Researcher: The starting design is an antibody Fv against the GGDEF domain of a membrane protein-large ribosomal subunit bL9 fusion protein from Aster yellows witches'-broom phytoplasma.

Target: KTLAIAMIAFDNLAESLIRYDLSEQSQIQGEYLSALSDYIEPYESYLKQLIDDRFLLLLNRQNLDKMLENKFSILDTIRNISHKYQLKVTLSMGIACWNLSYEKLATYSQNAIELAQKRGGDQVVVNIE

Starting design: VH: QVQLQESGPGLVKPSETLSLTCTVSGFSSDLADIHWVRQAPGKGLEWLGVIDFFGVTTYNTPFTSRLTISVDTSKNQFSLKLSSVTAADTAVYYCAREGHMLLDHWGQGTLVTVSS VL: EIVLTQSPDFQSVTPKEKVTITCRASQSVSINLHWYQQKPDQSPKLLIKHITTLVSGIPSRFSGSGSGTDFTLTINSLEAEDAATYYCQQDYSSPYTFGQGTKLEIK

Backbone model:
Amino acid sequence: KTLAIAMIAFDNLAESLIRYDLSEQSQIQGEYLSALSDYIEPYESYLKQLIDDRFLLLLNRQNLDKMLENKFSILDTIRNISHKYQLKVTLSMGIACWNLSYEKLATYSQNAIELAQKRGGDQVVVNIE
Amino acid sequence: QVQLQESGPGLVKPSETLSLTCTVSGFSSDLADIHWVRQAPGKGLEWLGVIDFFGVTTYNTPFTSRLTISVDTSKNQFSLKLSSVTAADTAVYYCAREGHMLLDHWGQGTLVTVSS
Amino acid sequence: EIVLTQSPDFQSVTPKEKVTITCRASQSVSINLHWYQQKPDQSPKLLIKHITTLVSGIPSRFSGSGSGTDFTLTINSLEAEDAATYYCQQDYSSPYTFGQGTKLEIK
Repeated sequence: KTLAIAMIAFDNLAESLIRYDLSEQSQIQGEYLSALSDYIEPYESYLKQLIDDRFLLLLNRQNLDKMLENKFSILDTIRNISHKYQLKVTLSMGIACWNLSYEKLATYSQNAIELAQKRGGDQVVVNIE
Repeated sequence: QVQLQESGPGLVKPSETLSLTCTVSGFSSDLADIHWVRQAPGKGLEWLGVIDFFGVTTYNTPFTSRLTISVDTSKNQFSLKLSSVTAADTAVYYCAREGHMLLDHWGQGTLVTVSS
Repeated sequence: EIVLTQSPDFQSVTPKEKVTITCRASQSVSINLHWYQQKPDQSPKLLIKHITTLVSGIPSRFSGSGSGTDFTLTINSLEAEDAATYYCQQDYSSPYTFGQGTKLEIK
């Protein structure tokens, strides 16, 4: 049973929202978060919010393969929300799937998302065996 | 289909330990946080604590000395033990799953009455 | 600990009318504010997540609004089946807390 760890981040979300009042910021943030949680809901998985608009996702290899097959359609969903509000918010993911300890998987997934973000974001970097 | 089912004795004597089991199905117990929430008759909801997917527990402050939450992943069972109970611990006890940042699935609850 | 205070505690309402329930947090909970419905002898049911988003299958007459510390649940045209107790809940920080509840009855 091979576990995958994904680090997920909304690119540019906090800075994109500074021009809105607090009520509007909350509404827009909620829409992005709900889109992510709705995308994840059909998969047997664990999604936890971290700090700074970052998330931890745990899932098995079978569900990772399904996301690979749909080409991580959540990125398109987030782009559509951003288009609606004329924002430059995107989603980046760094994914590791190996038969390794949680600590090493977490390190590999962190390195993967850092690479996705250095490349300009709005992409998924997958590090799988 | 996600399911949670609380079970345990309906009656517990004062000063004894209340012991409950939450049996889960439709998801892996290592892909969820399990919360315990109780509700005294006619009162509101009170969060008791959580055991996360790593098995790390966090308890609400009034319960830190009396509450133990644990998991047996081989049986997909979570346990709650509350020691030294009094009549104030009479309540319906719920277990609830947090898998996608929300308490999205709840058991039906089990009433525990503390009485001599 | 973050205290959530709901208003009113109880409301008797005529069908088809608008109902507003408020929830005030003792400190900011960002967007981590959710609403539950609990009918007699049932477990709580999630209605609205992250202030404004209706959970799938929840009627569109329910809506949520607010930000930071002040939040509102609205039922735009009350139906008889909406008689229940409503709770706000925050998961911004541990311990998770619930409001004291608002009981709605139908006249």

How does it sit?

Modeller: All structures and binding changes here are predictions, with no laboratory measurement behind them. H: and L: mark the binder's heavy and light chains, target residues have no prefix, and numbering is sequential along each chain.

CDR-H3 pairs its backbone with the target strand at Leu47, while H:Asp33 and H:Glu98 form salt bridges with Lys48. H:Phe53 and H:Phe54 cover a patch including Tyr46, Leu58 and Tyr102. The light chain lies along the helical stretch from Leu22 to Asp38.

Researcher: What does L:Tyr96Asp do? That CDR-L3 tyrosine only grazes Lys48.

Modeller: The modelled interface holds about level, so the starting design remains the incumbent, our best so far. The aspartate finds no lasting partner, which suggests that simply placing an acid near Lys48 is not enough.

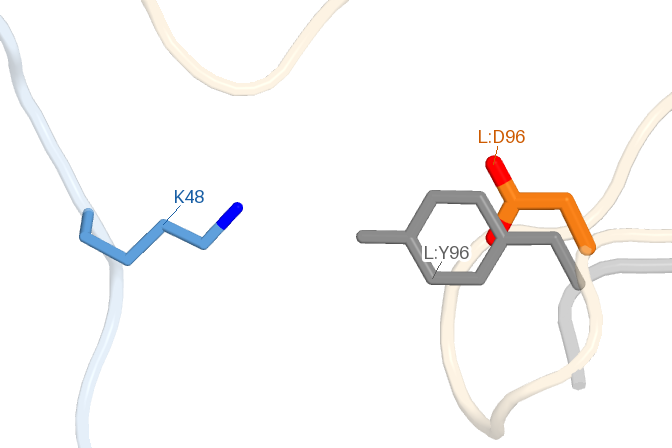
L:Tyr96Asp near Lys48, with the old side chain gray, the new one orange and target residues blue. The close-ups each come from a single predicted structure, whose polar contacts are dashed; the text counts only contacts that most of the models share.

Researcher: And L:Asn32His, in CDR-L1, where the asparagine brushes Gln49?

Modeller: The modelled interface deteriorates sharply, and the asparagine stays. The mutant cannot be placed reliably on the target. A ring may be too bulky here, but there are no contacts to confirm that.

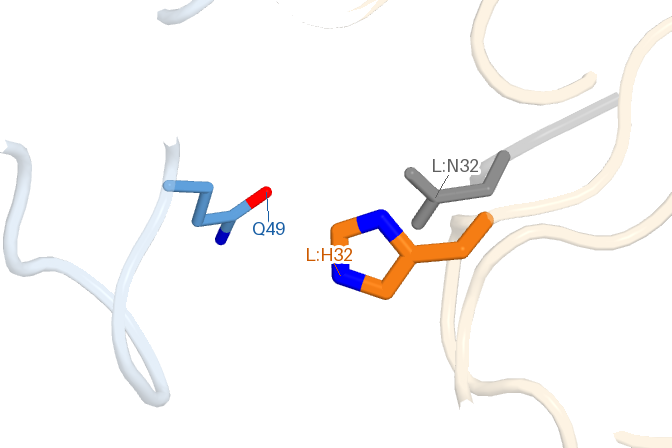
L:Asn32His beside Gln49.

Researcher: Take H:Leu31Met, H:Gly99Arg, H:Met101Leu and L:Ile51Val together. H:Leu31 rests on Glu44 through Tyr46 and on Leu58. H:Gly99 and H:Met101 bond to Leu47's backbone, the methionine also covering Leu47 through Gln49 and Phe55. L:Ile51 hardly reaches Ser26.

Modeller: This set makes the modelled interface deteriorate greatly and is dropped. No dependable arrangement emerges, and no single substitution can be blamed.

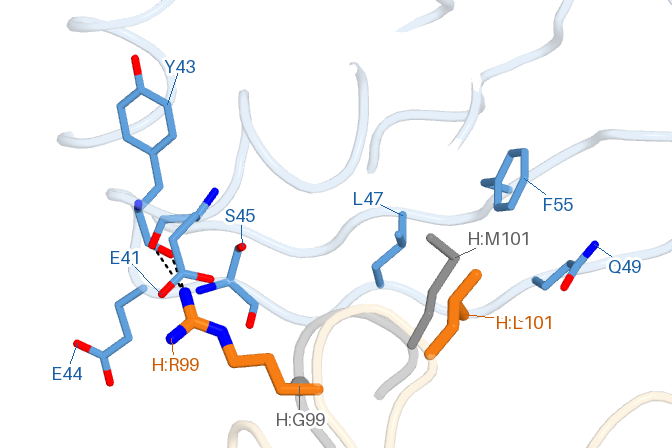
H:Met101Leu and H:Gly99Arg, with Glu41, Ser45, Leu47 and Phe55.

Researcher: In CDR-L2, L:Thr53 touches Ser34 and hydrogen-bonds to it. What about L:Thr53Gln?

Modeller: The modelled interface improves greatly, making this mutant the incumbent. Glutamine gives up that bond but lies along Gly30, Glu31 and Ser34, and neighbouring L:Thr52 gains a hydrogen bond to Gln27. The longer side chain probably reaches helix surface left open by Gly30, while staying polar enough for its surroundings.

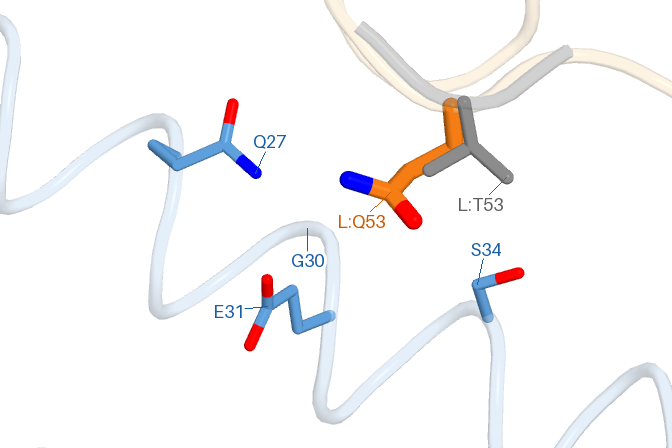
L:Thr53Gln, with Gln27, Gly30, Glu31 and Ser34.

Researcher: Suppose H:Leu31Met, H:Gly99Arg and H:Met101Leu return along the strand, now with H:His100Pro. The histidine leans on Glu41 and hydrogen-bonds to Ser45.

Modeller: There is little net change in the modelled interface, so the incumbent stands. H:Arg99 bonds to the backbone of Glu41, Tyr43 and Ser45, the proline meets Ser37, Glu41 and Leu47, and H:Arg97 gains a salt bridge to Glu41. These may offset the lost histidine bonds and backbone pairing with Leu47. The three repeated substitutions are evidently tolerable in this setting.

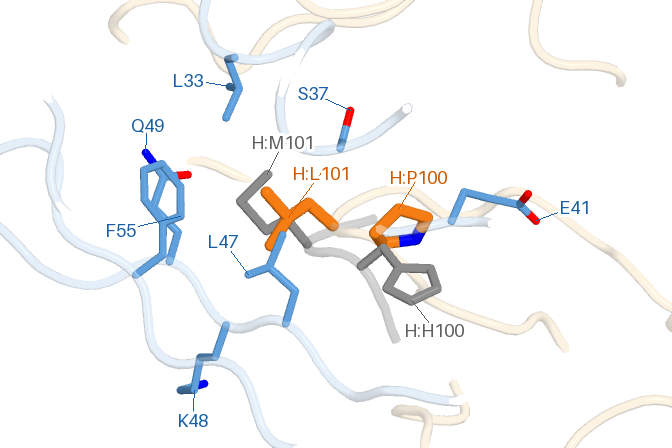
H:Met101Leu and H:His100Pro, with Ser37, Glu41, Leu47 and Phe55.

Researcher: L:Ile31 in CDR-L1 sits against Ser26, Gln29 and Leu33. How does L:Ile31Val fare?

Modeller: It leaves the modelled interface much as it is and is not adopted. The smaller valine keeps Ser26 and Gln29 but loses Leu33. A new hydrogen bond from L:Asn32 to Gln49 may compensate.

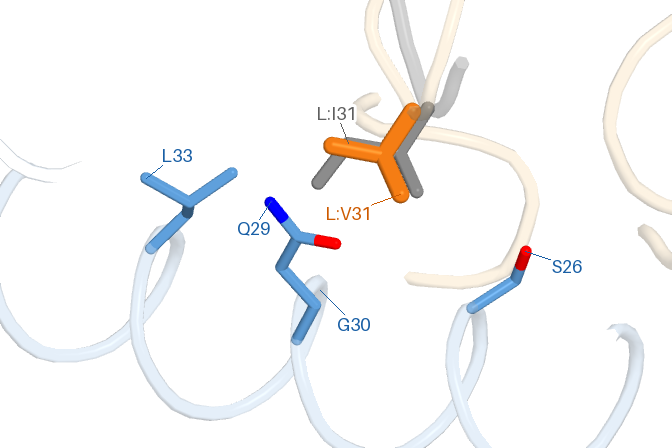
L:Ile31Val, with Ser26, Gln29, Gly30 and Leu33.

Researcher: What of L:Thr52Ser? This CDR-L2 threonine both hydrogen-bonds to Gln27 and rests against it.

Modeller: The modelled interface deteriorates, so the incumbent keeps threonine. Serine preserves the bond without the packing, suggesting that threonine's methyl group is useful in this background.

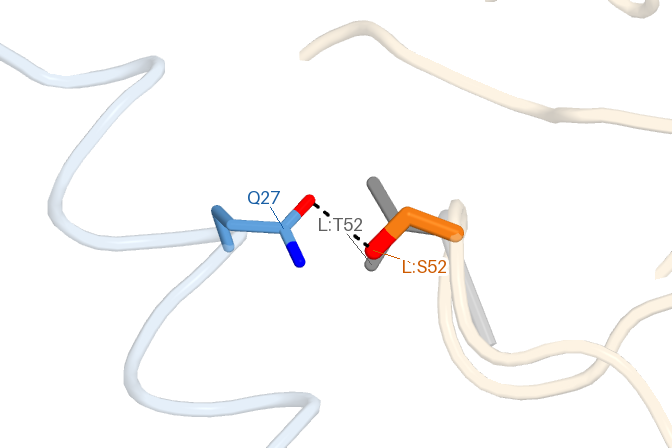
L:Thr52Ser beside Gln27.

Researcher: Consider H:Leu31Met, H:Gly99Arg, L:Ile31Val and L:Tyr92Arg. The first three positions have the strand and helix contacts already described, and L:Tyr92, in CDR-L3, has no regular partner.

Modeller: Together they make the modelled interface deteriorate, and none is kept. H:Arg99 bonds to the backbone of Tyr43 and Ser45, but L:Arg92 stays unengaged, and H:Met31 and L:Val31 touch less than their predecessors. Hydrogen bonds from H:His100 to Ser45 and H:Ser28 to Glu44 disappear. Those losses may outweigh the gains, which include a salt bridge from H:Asp52 to Lys48.

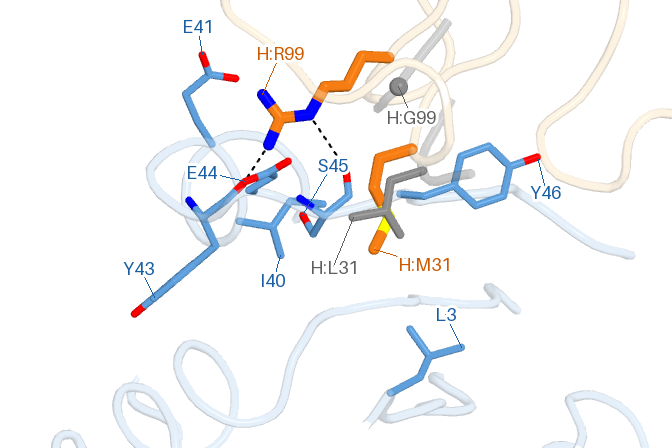
H:Leu31Met and H:Gly99Arg, with Tyr43, Glu44, Ser45 and Tyr46.

Researcher: What happens with H:Gly99Lys, H:His100Asn, L:Thr52Ser and L:Gln53Ile? The existing heavy-chain pair holds Leu47, Glu41 and Ser45, and the light-chain pair holds Gln27, Gly30, Glu31 and Ser34.

Modeller: The modelled interface deteriorates severely, leaving the incumbent in place. Disturbing both loops at once may be too much, though the placement is too uncertain to show why.

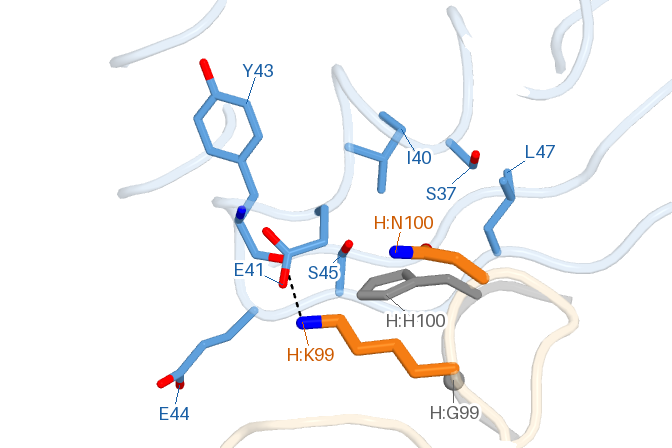
H:His100Asn and H:Gly99Lys, with Glu41, Ser45 and Leu47.

Researcher: L:Gln53Asn keeps the amide but shortens the side chain lying over Gly30, Glu31 and Ser34. What follows?

Modeller: Here the modelled interface deteriorates, and glutamine is retained. Asparagine bonds to Gly30's backbone but loses the packing along the helix. The bonds from L:Lys49 to Ser37 and L:Thr52 to Gln27 go too. Since threonine also does less well, glutamine's reach seems to matter.

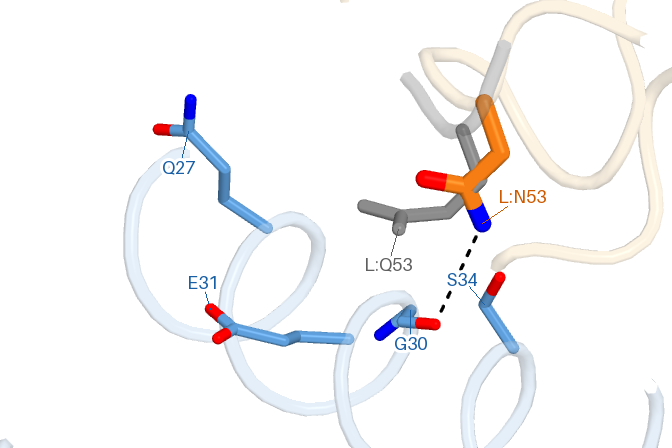
L:Gln53Asn, with Gln27, Gly30, Glu31 and Ser34.

Researcher: And H:Leu31Met alone, where the CDR-H1 leucine contacts Glu44, Ser45, Tyr46 and Leu58?

Modeller: The modelled interface improves slightly, and this becomes the incumbent. Methionine keeps Ser45 and Leu58, trading the others for Leu59, while L:Asn32 gains a bond to Gln49. A flexible, unbranched side chain may settle a little better against these strands.

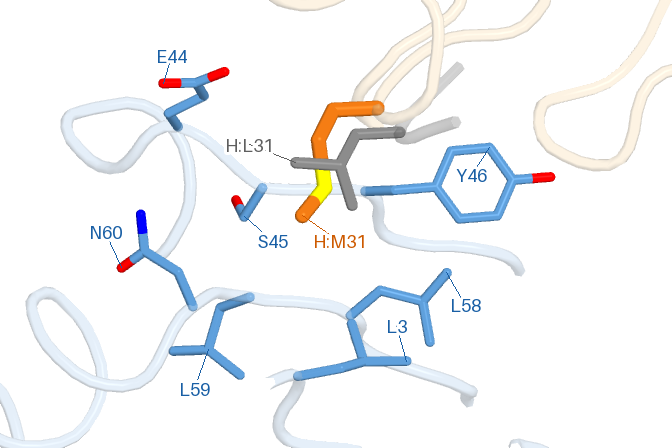
H:Leu31Met, with Glu44, Ser45, Tyr46, Leu58 and Leu59.

Researcher: Now combine H:Gly99Arg, H:Met101Leu, L:Tyr92Arg and L:Tyr96His. The glycine pairs with Leu47, the methionine covers Leu47 through Gln49 and Phe55, and neither tyrosine consistently meets the target.

Modeller: The modelled interface is essentially unchanged, so nothing carries forward. H:Arg99 exchanges the Leu47 pairing for a salt bridge with Glu41 and bonds to the backbone of Glu41 and Tyr43. H:Leu101 gains Leu33 but loses Phe55, H:Met31 leaves Leu58 and Leu59, and both new CDR-L3 residues stay idle. Gains and losses appear to cancel.

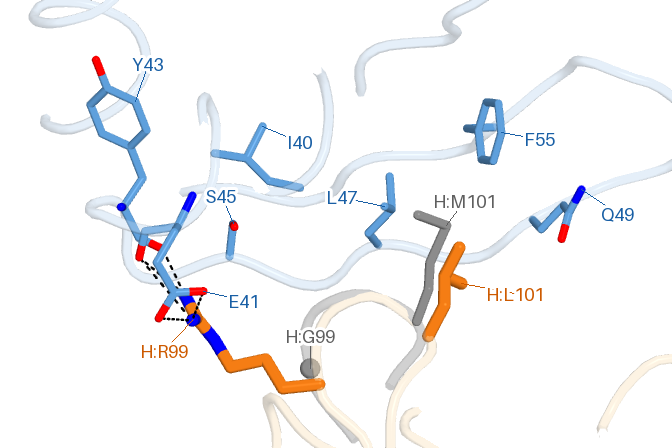
H:Met101Leu and H:Gly99Arg, with Glu41, Tyr43, Leu47 and Gln49.

Researcher: What does H:His100Pro do by itself? The histidine currently touches Ile40 and Glu41 and bonds to Ser45's side chain and backbone.

Modeller: With proline the modelled interface deteriorates, so histidine stays. Proline fits against Ser37, Ile40, Glu41 and Leu47 but cannot replace the Ser45 bonds, and H:Gly99 loses its Leu47 pairing. The earlier proline mutant may escape this cost because its H:Arg99 bonds to that part of the target.

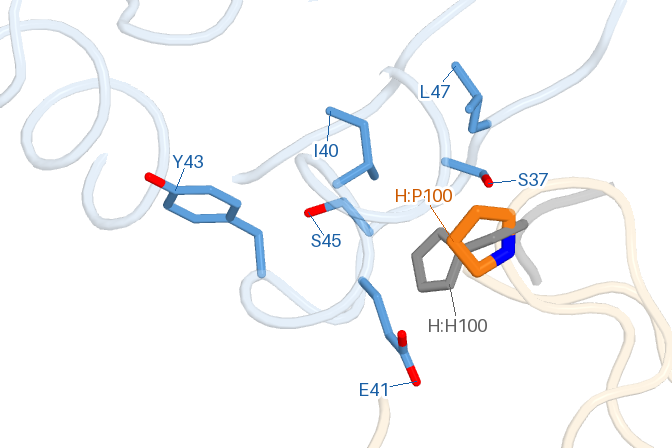
H:His100Pro, with Ser37, Ile40, Glu41, Ser45 and Leu47.

Researcher: And H:Met101Leu alone, at the patch formed by Leu47, Lys48, Gln49 and Phe55?

Modeller: The modelled interface stays about even, and the incumbent remains. Leucine covers the same residues plus Leu33, so either hydrophobic side chain seems adequate.

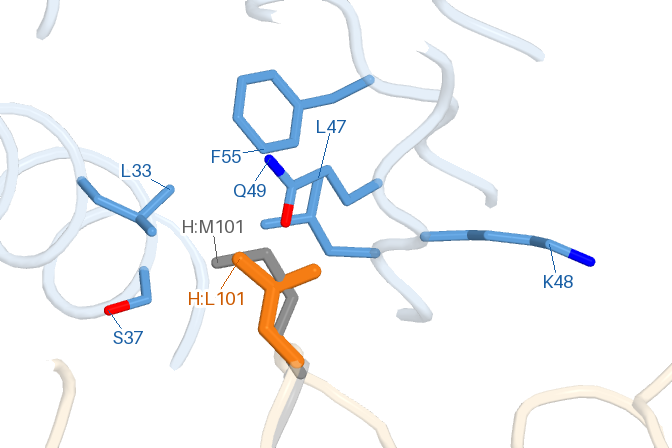
H:Met101Leu, with Leu33, Leu47, Lys48, Gln49 and Phe55.

Researcher: H:Gly99Gln adds a side chain where there is only the backbone bond to Leu47. Does that matter?

Modeller: It makes no appreciable difference to the modelled interface and is not kept. Glutamine preserves that bond, touches Ser45 and bonds to its backbone. There seems to be room for it, but contacts lost elsewhere, with Leu59 and Gln49, may erase any benefit.

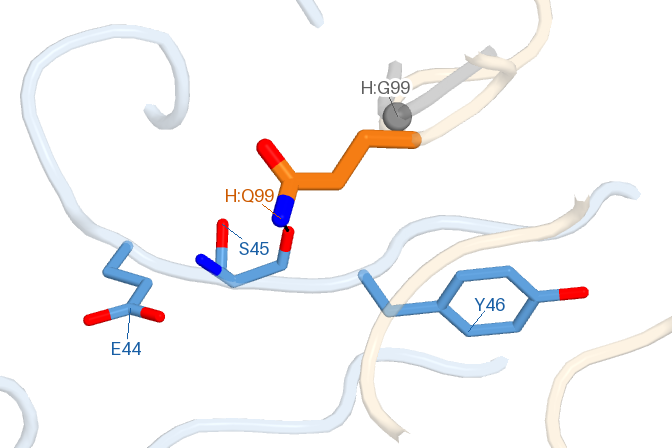
H:Gly99Gln, with Glu44, Ser45 and Tyr46.

Researcher: How about H:Asp52Glu, H:Gly99Arg, H:Met101Leu and L:Thr52Ser? The CDR-H2 aspartate has no stable contact, the glycine and methionine hold the strand around Leu47, and the threonine rests on Gln27.

Modeller: The modelled interface improves, and all four enter the incumbent. H:Glu52 forms a salt bridge with Lys48, plausibly through its extra reach. H:Arg99 bonds to Glu41's backbone while keeping the Leu47 pairing, H:Leu101 adds Leu33, and L:Ser52 hydrogen-bonds to Gln27. The glutamate is a tempting explanation, but no mutant isolates it, so the credit belongs to the set.

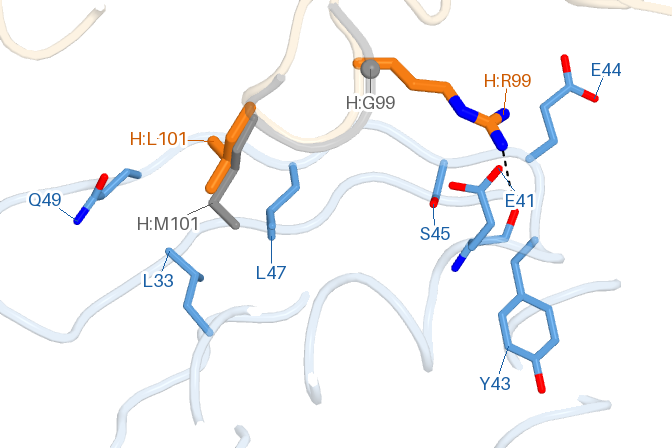
H:Met101Leu and H:Gly99Arg, with Leu33, Glu41, Leu47 and Gln49.

Researcher: What does L:Ile31Val do in this background, where the isoleucine touches Ser26 and Gln29?

Modeller: This time the modelled interface deteriorates, and isoleucine stays. Valine touches the same residues, so local contacts do not explain it. Farther away, H:Arg99 gains contacts with Glu44 and Ser45, while H:Met31 loses Leu58, H:Phe54 loses Tyr102 and H:Ser28 loses a bond to Glu44. The whole binder may shift a little.

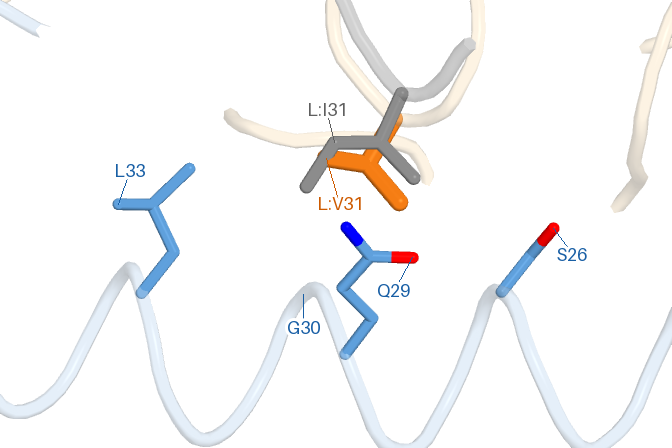
L:Ile31Val, with Ser26, Gln29, Gly30 and Leu33.

Researcher: Which design comes out best overall?

Modeller: The one carrying H:Leu31Met, H:Asp52Glu, H:Gly99Arg, H:Met101Leu, L:Thr52Ser and L:Thr53Gln. Its modelled interface improves greatly over the start and is predicted with confidence.

Final design: VH: QVQLQESGPGLVKPSETLSLTCTVSGFSSDMADIHWVRQAPGKGLEWLGVIEFFGVTTYNTPFTSRLTISVDTSKNQFSLKLSSVTAADTAVYYCARERHLLLDHWGQGTLVTVSS VL: EIVLTQSPDFQSVTPKEKVTITCRASQSVSINLHWYQQKPDQSPKLLIKHISQLVSGIPSRFSGSGSGTDFTLTINSLEAEDAATYYCQQDYSSPYTFGQGTKLEIK

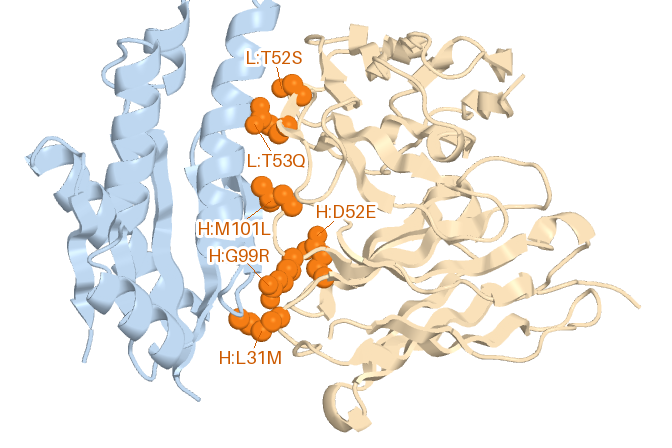
The final complex, with the target pale blue, the binder pale orange and side chains that differ from the start as orange spheres.

Researcher: So what does this target want from a binder?

Modeller: The predictions favor holding the helix and the strand together. On the helix, the clearest preference is a long, polar glutamine at L:53, lying over Gly30 and Ser34. Isoleucine is the safer choice at L:31, and L:Lys49 supplies a partner for Ser37 and Asp38.

Along the strand, they favor backbone pairing with Leu47, a histidine at H:100 bonding to Ser45, and methionine or leucine at H:101. H:99 can accept a long polar side chain, and methionine has a slight edge at H:31. The best design also offers Lys48 a glutamate at H:52 and keeps aromatic rings against Tyr46, Leu58 and Tyr102.

They disfavor shortening L:Gln53, histidine at L:32, and either proline at H:100 or serine at L:52 as a lone substitution. The charges tried in CDR-L3 find no partner. Because a substitution can be harmless in one background and costly in another, each is best judged within the design that will carry it.